# Side chains at the interface of a minibinder and a MarR family regulator

The target, a MarR family transcriptional regulator from Pseudomonas: MARVKKHKVDFGGGRVLALPYRLLVHPAFDNLSPKAIAVLIKLGRNYNGRNNGDLSCTTSTMAKGKGMDAKTLASALAELIEAGLIVRTRENQKGGREHGRARCALYAITWAAIDDCPGKDLEVGPGPPTFKFV

The starting design, an 89-residue minibinder: MDYDEFFDILEEARKAKDDDEFDLDLKKLIKKAAELLRENGDEDGDVLIFFLDDDDEDDRDDLIRRVFENLFFSIGDDEFFEEYLRRFR

Predicted structure:
Amino acid sequence: MARVKKHKVDFGGGRVLALPYRLLVHPAFDNLSPKAIAVLIKLGRNYNGRNNGDLSCTTSTMAKGKGMDAKTLASALAELIEAGLIVRTRENQKGGREHGRARCALYAITWAAIDDCPGKDLEVGPGPPTFKFV
Amino acid sequence: MDYDEFFDILEEARKAKDDDEFDLDLKKLIKKAAELLRENGDEDGDVLIFFLDDDDEDDRDDLIRRVFENLFFSIGDDEFFEEYLRRFR
Repeated sequence: MARVKKHKVDFGGGRVLALPYRLLVHPAFDNLSPKAIAVLIKLGRNYNGRNNGDLSCTTSTMAKGKGMDAKTLASALAELIEAGLIVRTRENQKGGREHGRARCALYAITWAAIDDCPGKDLEVGPGPPTFKFV
Repeated sequence: MDYDEFFDILEEARKAKDDDEFDLDLKKLIKKAAELLRENGDEDGDVLIFFLDDDDEDDRDDLIRRVFENLFFSIGDDEFFEEYLRRFR
């Protein structure tokens, strides 16, 4: 369930990403490159309050406009993981006869609990937030 | 509270010529919104980013301009919200 603060204007049922002040002032966030922040926002766009662990960001979602090649996207995701802001909850898998259906890597933001995400074959179970605020 | 710096950055992001420039402006906007929370004494608060389009993928050619028009920032302050609407409705 997406969290929406009460406002006078209805935003058409769109999704909301809440970035806690304590996260935004933490060095882990403050030191992020702009590209890592862009990727984090795209991951957060998919978060609905009940699907943490089932968040994805692929080259196709980042390719619009100037395009973000696979190396740049991988580097941004690694930056976010190293900063402790996301964790990978499922490795990607190539499709084809040998592997069945292709599936993308999945992630969770660390300042929210990881959700159950049935049917997604997550490699980690649900659990509490792991990000340590200052 | 003086919101001018935030809205100056927002206008600059609207004019960004490429994704690199927009990504930099987006970081500045988020950090400035956090500063506004601090100045309001609301360090338990959140910067809220509203996605006005419920399409999960954005494959449109004008992504930079559309992201600006499809993102709305809030710090949970009615005065900030009214100023936002006045400048960008």

The site combined an exposed strand with a helical surface. The binder's strand paired with target Arg15, Leu17 and Leu19 through backbone hydrogen bonds. Its second helix lay across target Tyr21, Leu24, Phe29, Pro34 and Ile37, a largely nonpolar patch bordered by charged Asp30 and Lys35.

All structures and effects on binding here were computed rather than measured, and may be mistaken. Each design was made from the reference, meaning the best design so far, and compared with it. Substitutions were carried forward only when a design became the new reference.

## The paired strands and their surroundings

L48F+F50P was predicted to be deleterious. In the binder's strand, Phe48 kept leucine's contacts with target Val16 and Ala18 and also reached Lys6 and His7. Binder Pro50 still touched target Phe11 but lost Val16, and the binder shifted. Proline lacks an amide hydrogen and restricts the backbone, so it may have distorted the strand, although its effect was not isolated.

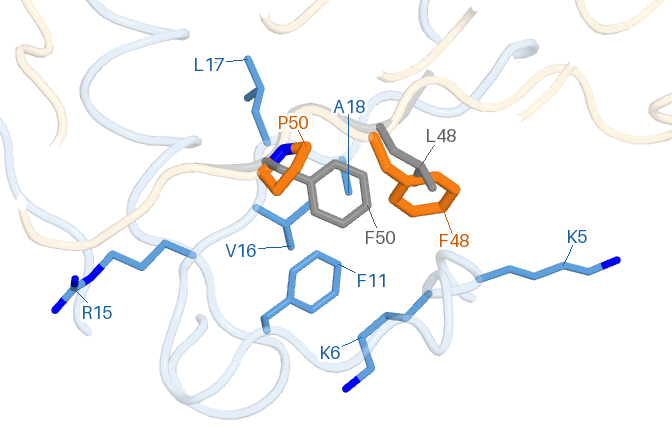
L48F+F50P near target Lys6, Phe11, Val16 and Ala18, with old side chains in gray, new ones in orange and target residues in blue. Throughout, dashed lines are the polar contacts of just the one model drawn; only those that persist from model to model count as bonds in the text.

For L48I+D58P, the prediction was strongly deleterious. Binder Ile48 stayed against target Val16 but exchanged Ala18 for Phe11. In a binder loop, Asp58 had grazed target Lys64, and proline only grazed Arg45. The binder moved, and its Asp23 lost a salt bridge to target Lys35, but these changes did not readily explain so large a penalty.

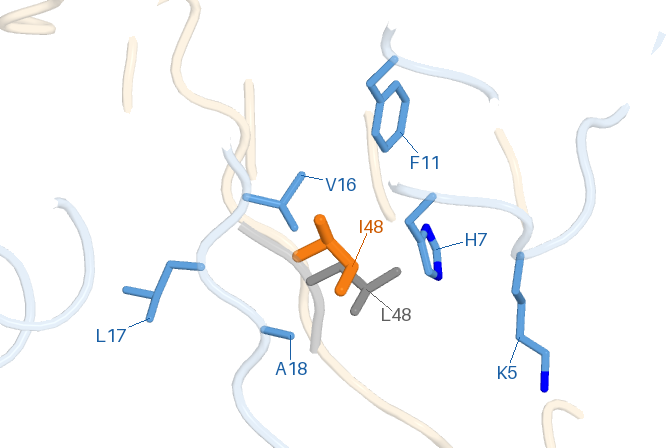
L48I beside target Phe11, Val16 and Ala18.

I49T+E57L was also predicted to be strongly deleterious, and the binder could not be placed reliably. Binder Ile49 had paired its backbone with target Leu17, while loop residue Glu57 had made no lasting contact. Threonine can form the same backbone bonds, so any cost at position 49 more likely came from its smaller, more polar side chain.

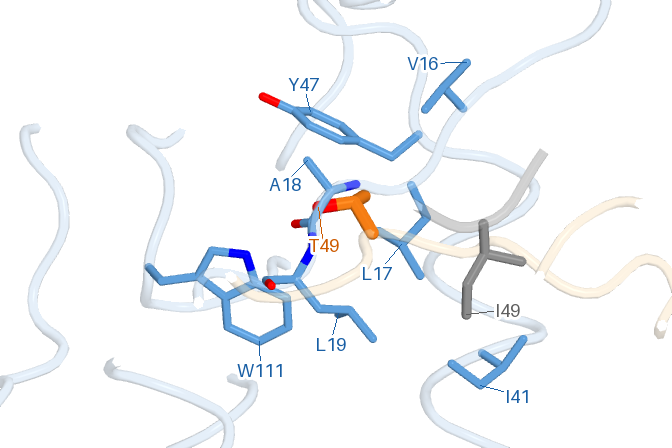
I49T laid onto the reference pose, near target Leu17, Leu19 and Ile41.

A strongly deleterious effect was predicted for D19T+L24T+F51Y. In the binder's second helix, Asp19 had hydrogen-bonded to the backbone of target Lys66, and Leu24 had brushed target Pro34. Binder Phe51 had paired with target Arg15 and rested against Leu17, Ile41 and Arg45. Threonine, which branches close to the backbone, may have weakened the helix, but without a dependable bound structure the cause stayed open.

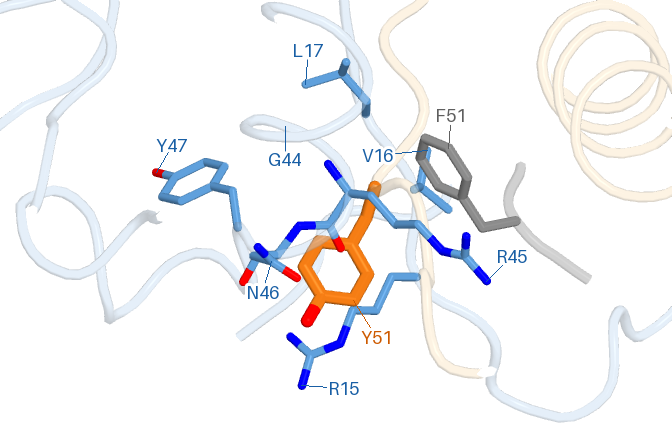
F51Y laid onto the reference pose, near target Arg15, Leu17 and Arg45.

E12K+D19E+F72W was predicted to be highly deleterious and gave no trustworthy complex. Binder Glu12 had made no steady target contact, whereas Phe72, in the third helix, had touched target Phe11. Lengthening binder Asp19 preserved its charge but could have spoiled its hydrogen bond to target Lys66. The charge reversal or the bulkier tryptophan could equally have contributed.

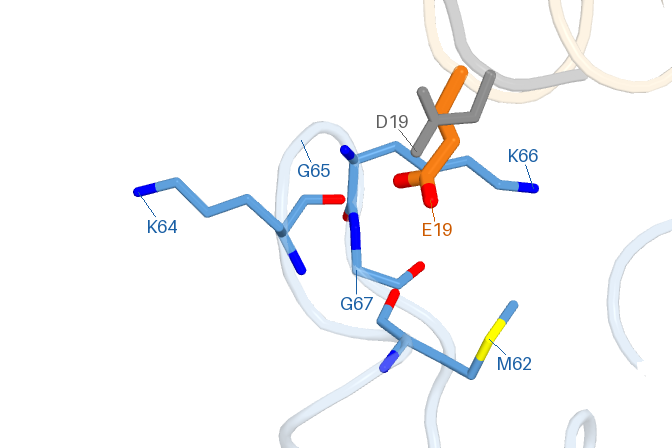
D19E laid onto the reference pose, beside target Lys64, Gly65 and Lys66.

The prediction for E43Y+I49Y+F51D was strongly deleterious, with the binding arrangement unresolved. Binder Glu43 had leaned on target Tyr21 from the loop before the strand. Within the binder's strand, tyrosine may have crowded position 49, and Asp51 put a charge where a ring had met target Leu17 and Ile41. Such nonpolar neighbors offer a carboxylate little in exchange for lost water.

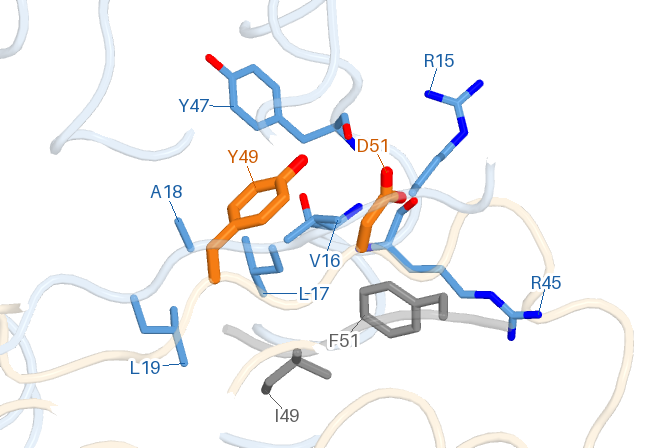
I49Y+F51D laid onto the reference pose, near target Arg15, Leu17, Leu19 and Arg45.

E43F+F51G was likewise predicted to be strongly deleterious, leaving the binder's position uncertain. Phenylalanine replaced the binder's acidic contact with target Tyr21, while glycine removed the ring that had covered target Leu17, Ile41 and Arg45. Glycine also loosens a backbone, so both packing and strand pairing may have suffered.

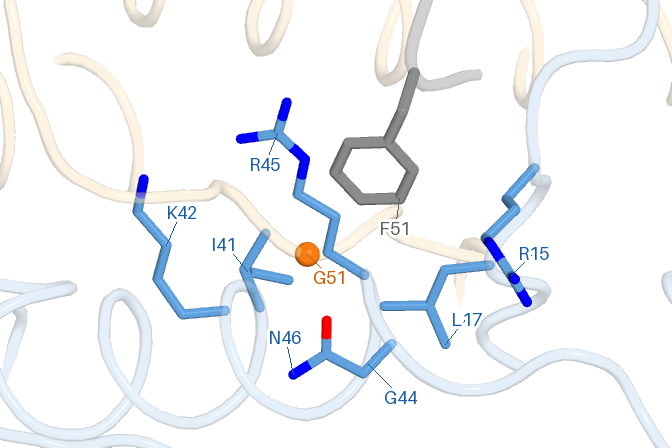
F51G laid onto the reference pose, near target Leu17, Ile41 and Arg45.

## The helical face and the ends of the strand

I30L+V47L+R60E was predicted to be deleterious. Binder Ile30, in the second helix, had touched target Leu19, Leu24 and Phe29, but leucine retained only Phe29. Binder Leu47 preserved valine's strand pairing and packing, and Glu60, like the arginine before it, only skimmed a target loop. The reduced packing at position 30 suggested that side-chain shape mattered even at equal size.

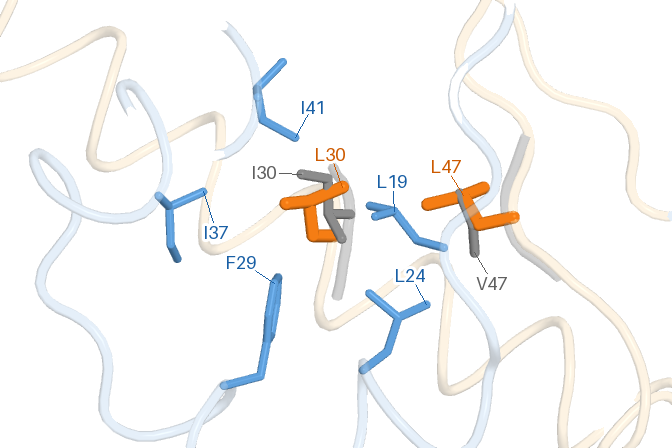
I30L+V47L facing target Leu19, Leu24 and Phe29.

D23F+F51Y+L63R was predicted to be neutral, so the starting design remained the reference. Binder Phe23 gave up aspartate's salt bridge with target Lys35 and extended its packing from Pro34 to Ile37 and Ala38. Binder Tyr51 kept its strand pairing and hydrogen-bonded to the backbone of target Ile41, but left Leu17. In the binder's third helix, Arg63 lost leucine's contact with target Lys64. Gains and losses may have cancelled in the shifted complex.

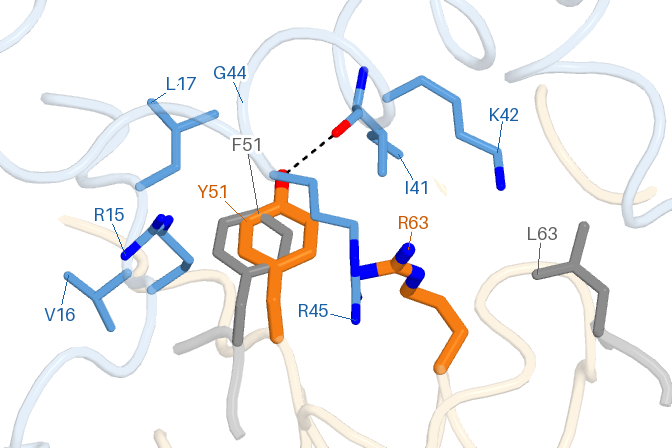
F51Y+L63R, with target Arg15, Ile41, Gly44 and Arg45.

For E43I+D58N+D61Q, the predicted effect was strongly deleterious. Binder Asn58 gained a hydrogen bond to target Arg45, but binder Ile43 and Gln61 made no steady contacts where the original residues had touched target Tyr21 and grazed Lys64, respectively. As the binder shifted, its Leu37, Asp46 and Leu52 separated from target Tyr21, Leu19 and Phe11. This scattered loss of packing may have outweighed the new bond.

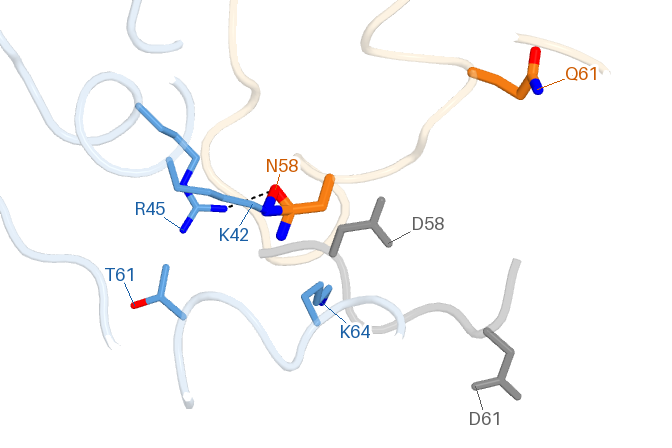
D58N+D61Q near target Lys42, Arg45 and Lys64, with the old binder laid onto the new pose.

D23F+F50Y+L52N was predicted to be beneficial and became the reference. Binder Phe23 traded the salt bridge for packing against target Pro34, Ile37, Ala38 and Ile41, a nonpolar helical face suited to an aromatic ring. Binder Tyr50 kept the contacts with target Phe11 and Val16. Just beyond the binder's strand, Asn52 lost leucine's contact with target Phe11 but bonded through its backbone to Arg45. The binder shifted and shed some packing on target Tyr21. Covering the helical face plausibly helped, though the credit belonged to the combination.

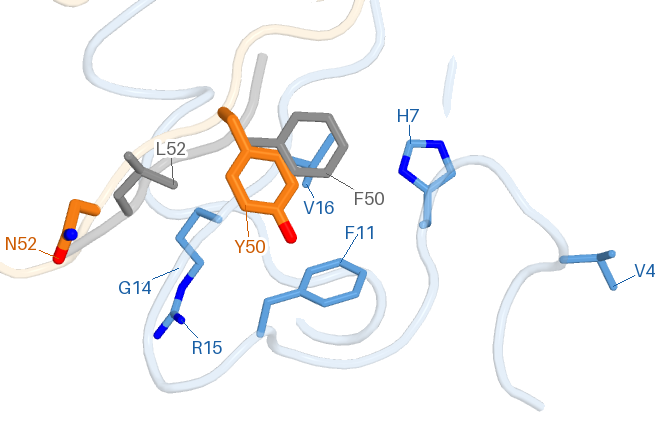
F50Y+L52N near target Phe11, Arg15 and Val16.

A beneficial effect was also predicted for D46T+D58N, which became the next reference. At the start of the binder's strand, Asp46 had touched target Pro20, and threonine, a good strand former, also reached Ala18. Binder Asn58 hydrogen-bonded to target Lys42 and the backbone of Lys64, where aspartate had held no steady contact. Nearby, binder Asp44 and Gly45 gained backbone bonds with target Tyr21, and binder Glu57 formed a salt bridge with target Lys42. Since D58N had also appeared in an unfavorable design, any benefit from it may have depended on context.

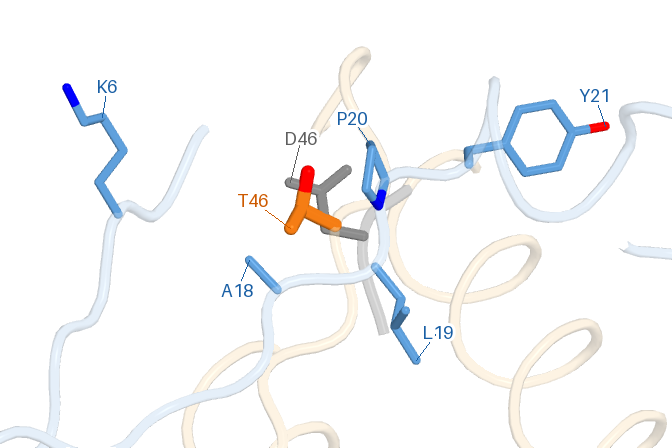
D46T beside target Ala18, Pro20 and Tyr21.

## The second helix and the loops

F23Y+G41S+G45I was predicted to be deleterious. Binder Tyr23 kept the ring's contacts and touched target Ile41, which Phe23 no longer reached in this reference. In the binder's loop, position 41 stayed out of contact and Ile45 kept its backbone bond to target Tyr21. However, binder Asp44 and Asn52 lost their bonds to target Tyr21 and Arg45, respectively. Replacing the glycines may have strained the loop, or the added hydroxyl may have suited the nonpolar patch poorly.

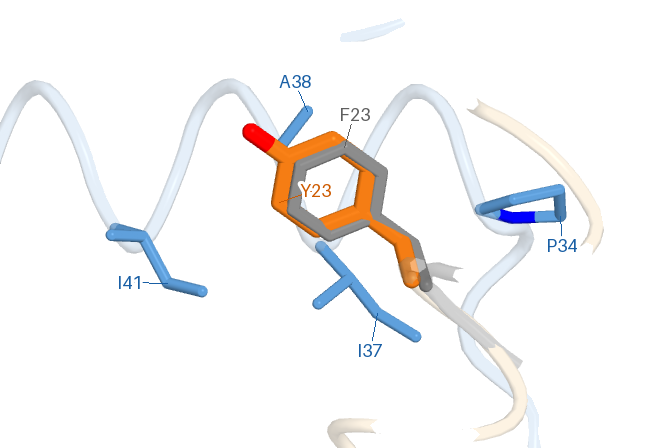
F23Y against target Pro34, Ile37, Ala38 and Ile41.

I30Q+V47F+N58S was predicted to be highly deleterious, and no reliable complex emerged. Glutamine introduced a polar group where binder Ile30 had met target Leu19 and Leu24, and phenylalanine added bulk where binder Val47 had paired with Leu19. Binder Ser58 may also have been too short to bond to target Lys42 and Lys64. Any of these could have contributed.

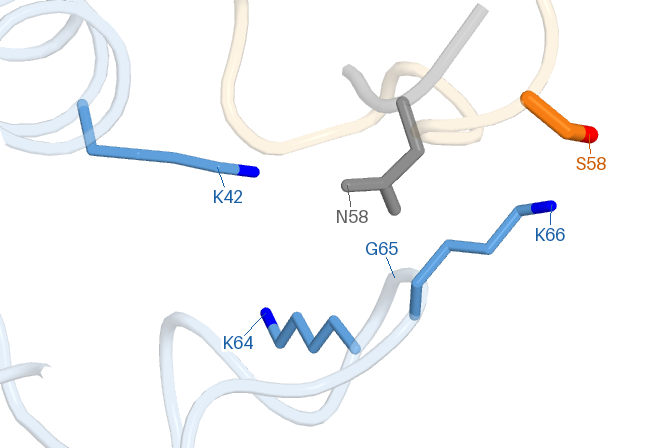
N58S laid onto the reference pose, near target Lys42 and Lys64.

Restoring the original aspartates with F23D+N58D was predicted to be strongly deleterious. Binder Asp23 recovered its salt bridge with target Lys35 but lost Ile37 and Ala38, while binder Asp58 replaced asparagine's hydrogen bonds with salt bridges to target Lys42 and Arg45. Ion pairs at a surface compete with water, and here they apparently failed to make up for the lost packing and hydrogen bonds.

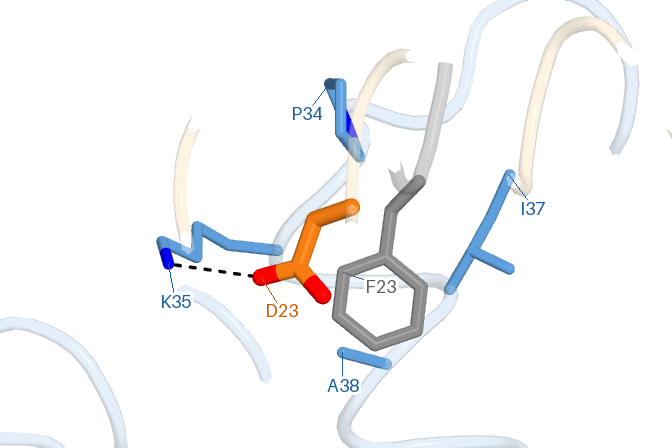
F23D near target Pro34, Lys35, Ile37 and Ala38.

The prediction for L24I+K27V+G45A was deleterious. Binder Ile24 still touched target Pro34. Binder Val27 retained target Phe29 and Ile37 but lacked lysine's long reach and amino group, and the hydrogen bonds to the backbone of target Asp30 and Leu32 disappeared. Binder Ala45 stayed bonded to target Tyr21, but its neighbor Asp44 let go, as it had alongside Ile45. Either loss could have contributed.

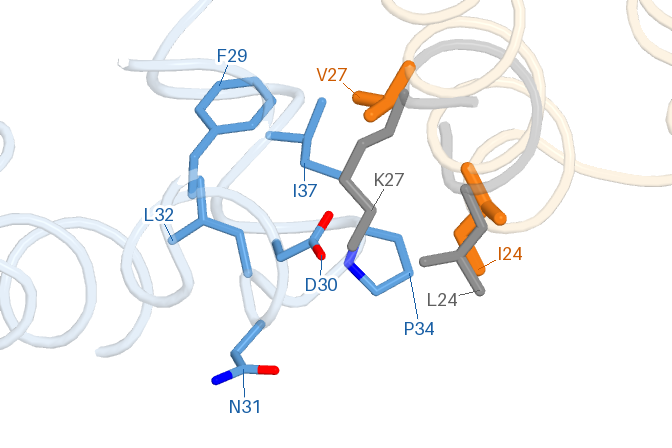
L24I+K27V near target Phe29, Asp30, Leu32 and Pro34.

D54G+F72Y was predicted to be beneficial and was carried forward. Neither position 54 in the binder's loop nor position 72 in its third helix held a steady target contact, in the reference or afterward. Binder Phe23 regained target Ile41, while binder Asn52 and Asn58 lost their hydrogen bonds to the target. The contacts did not explain the gain.

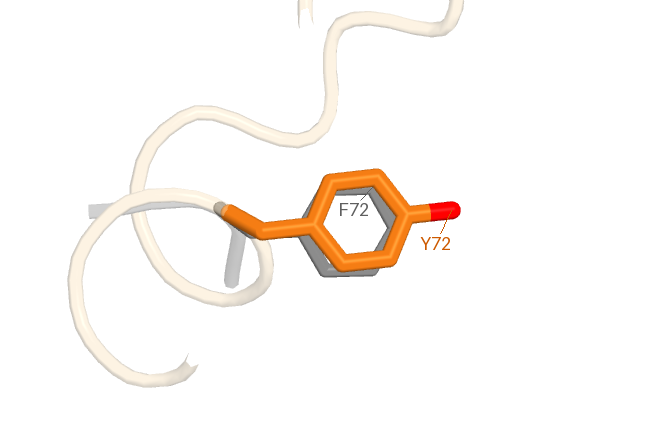
F72Y, with no target residue close enough to be drawn.

## The whole interface

That design was the best overall and was predicted to be far better than the start. It carried D23F+D46T+F50Y+L52N+D54G+D58N+F72Y.

Its sequence: MDYDEFFDILEEARKAKDDDEFFLDLKKLIKKAAELLRENGDEDGTVLIYFNDGDDENDRDDLIRRVFENLYFSIGDDEFFEEYLRRFR

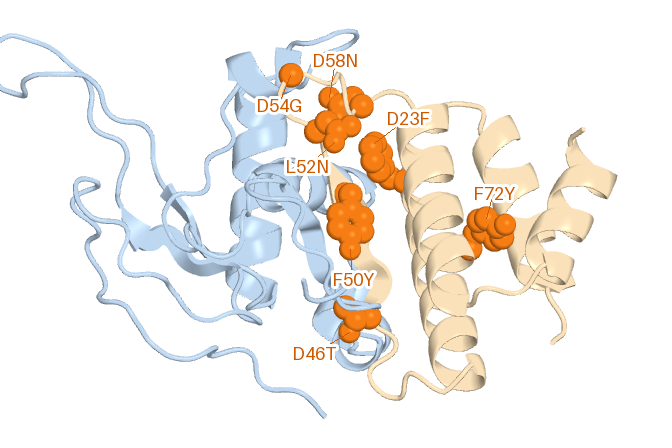
The final complex, with the target in pale blue, the binder in pale orange and side chains that differ from the start as orange spheres.

Because substitutions always came in groups, the preferences of individual positions were inferences. The predictions favored an intact binder strand, with Val47, Ile49 and Phe51 pairing with target Leu19, Leu17 and Arg15. Threonine at binder position 46, leucine at 48 and aromatic rings at 50 and 51 supplied packing along it, while the preceding loop, with Gly45, held target Tyr21 through its backbone.

On the binder's second helix, the predictions favored phenylalanine at 23 over the target's nonpolar face from Pro34 to Ile41, and isoleucine at 30 against target Leu19 and Leu24. Polar residues surrounded this packing: binder Lys27 bonded to the target backbone, binder Asp20 and Lys31 paired with target Lys35 and Asp30, and binder Asp19 and Asn58 lay against target Lys66 and Lys42.

The predictions disfavored designs that put proline or glycine in the binder's strand, replaced its Asp19, Lys27, Ile30, Glu43, Gly45 or Ile49, or gave up the ring at 23 or 51 for a charge.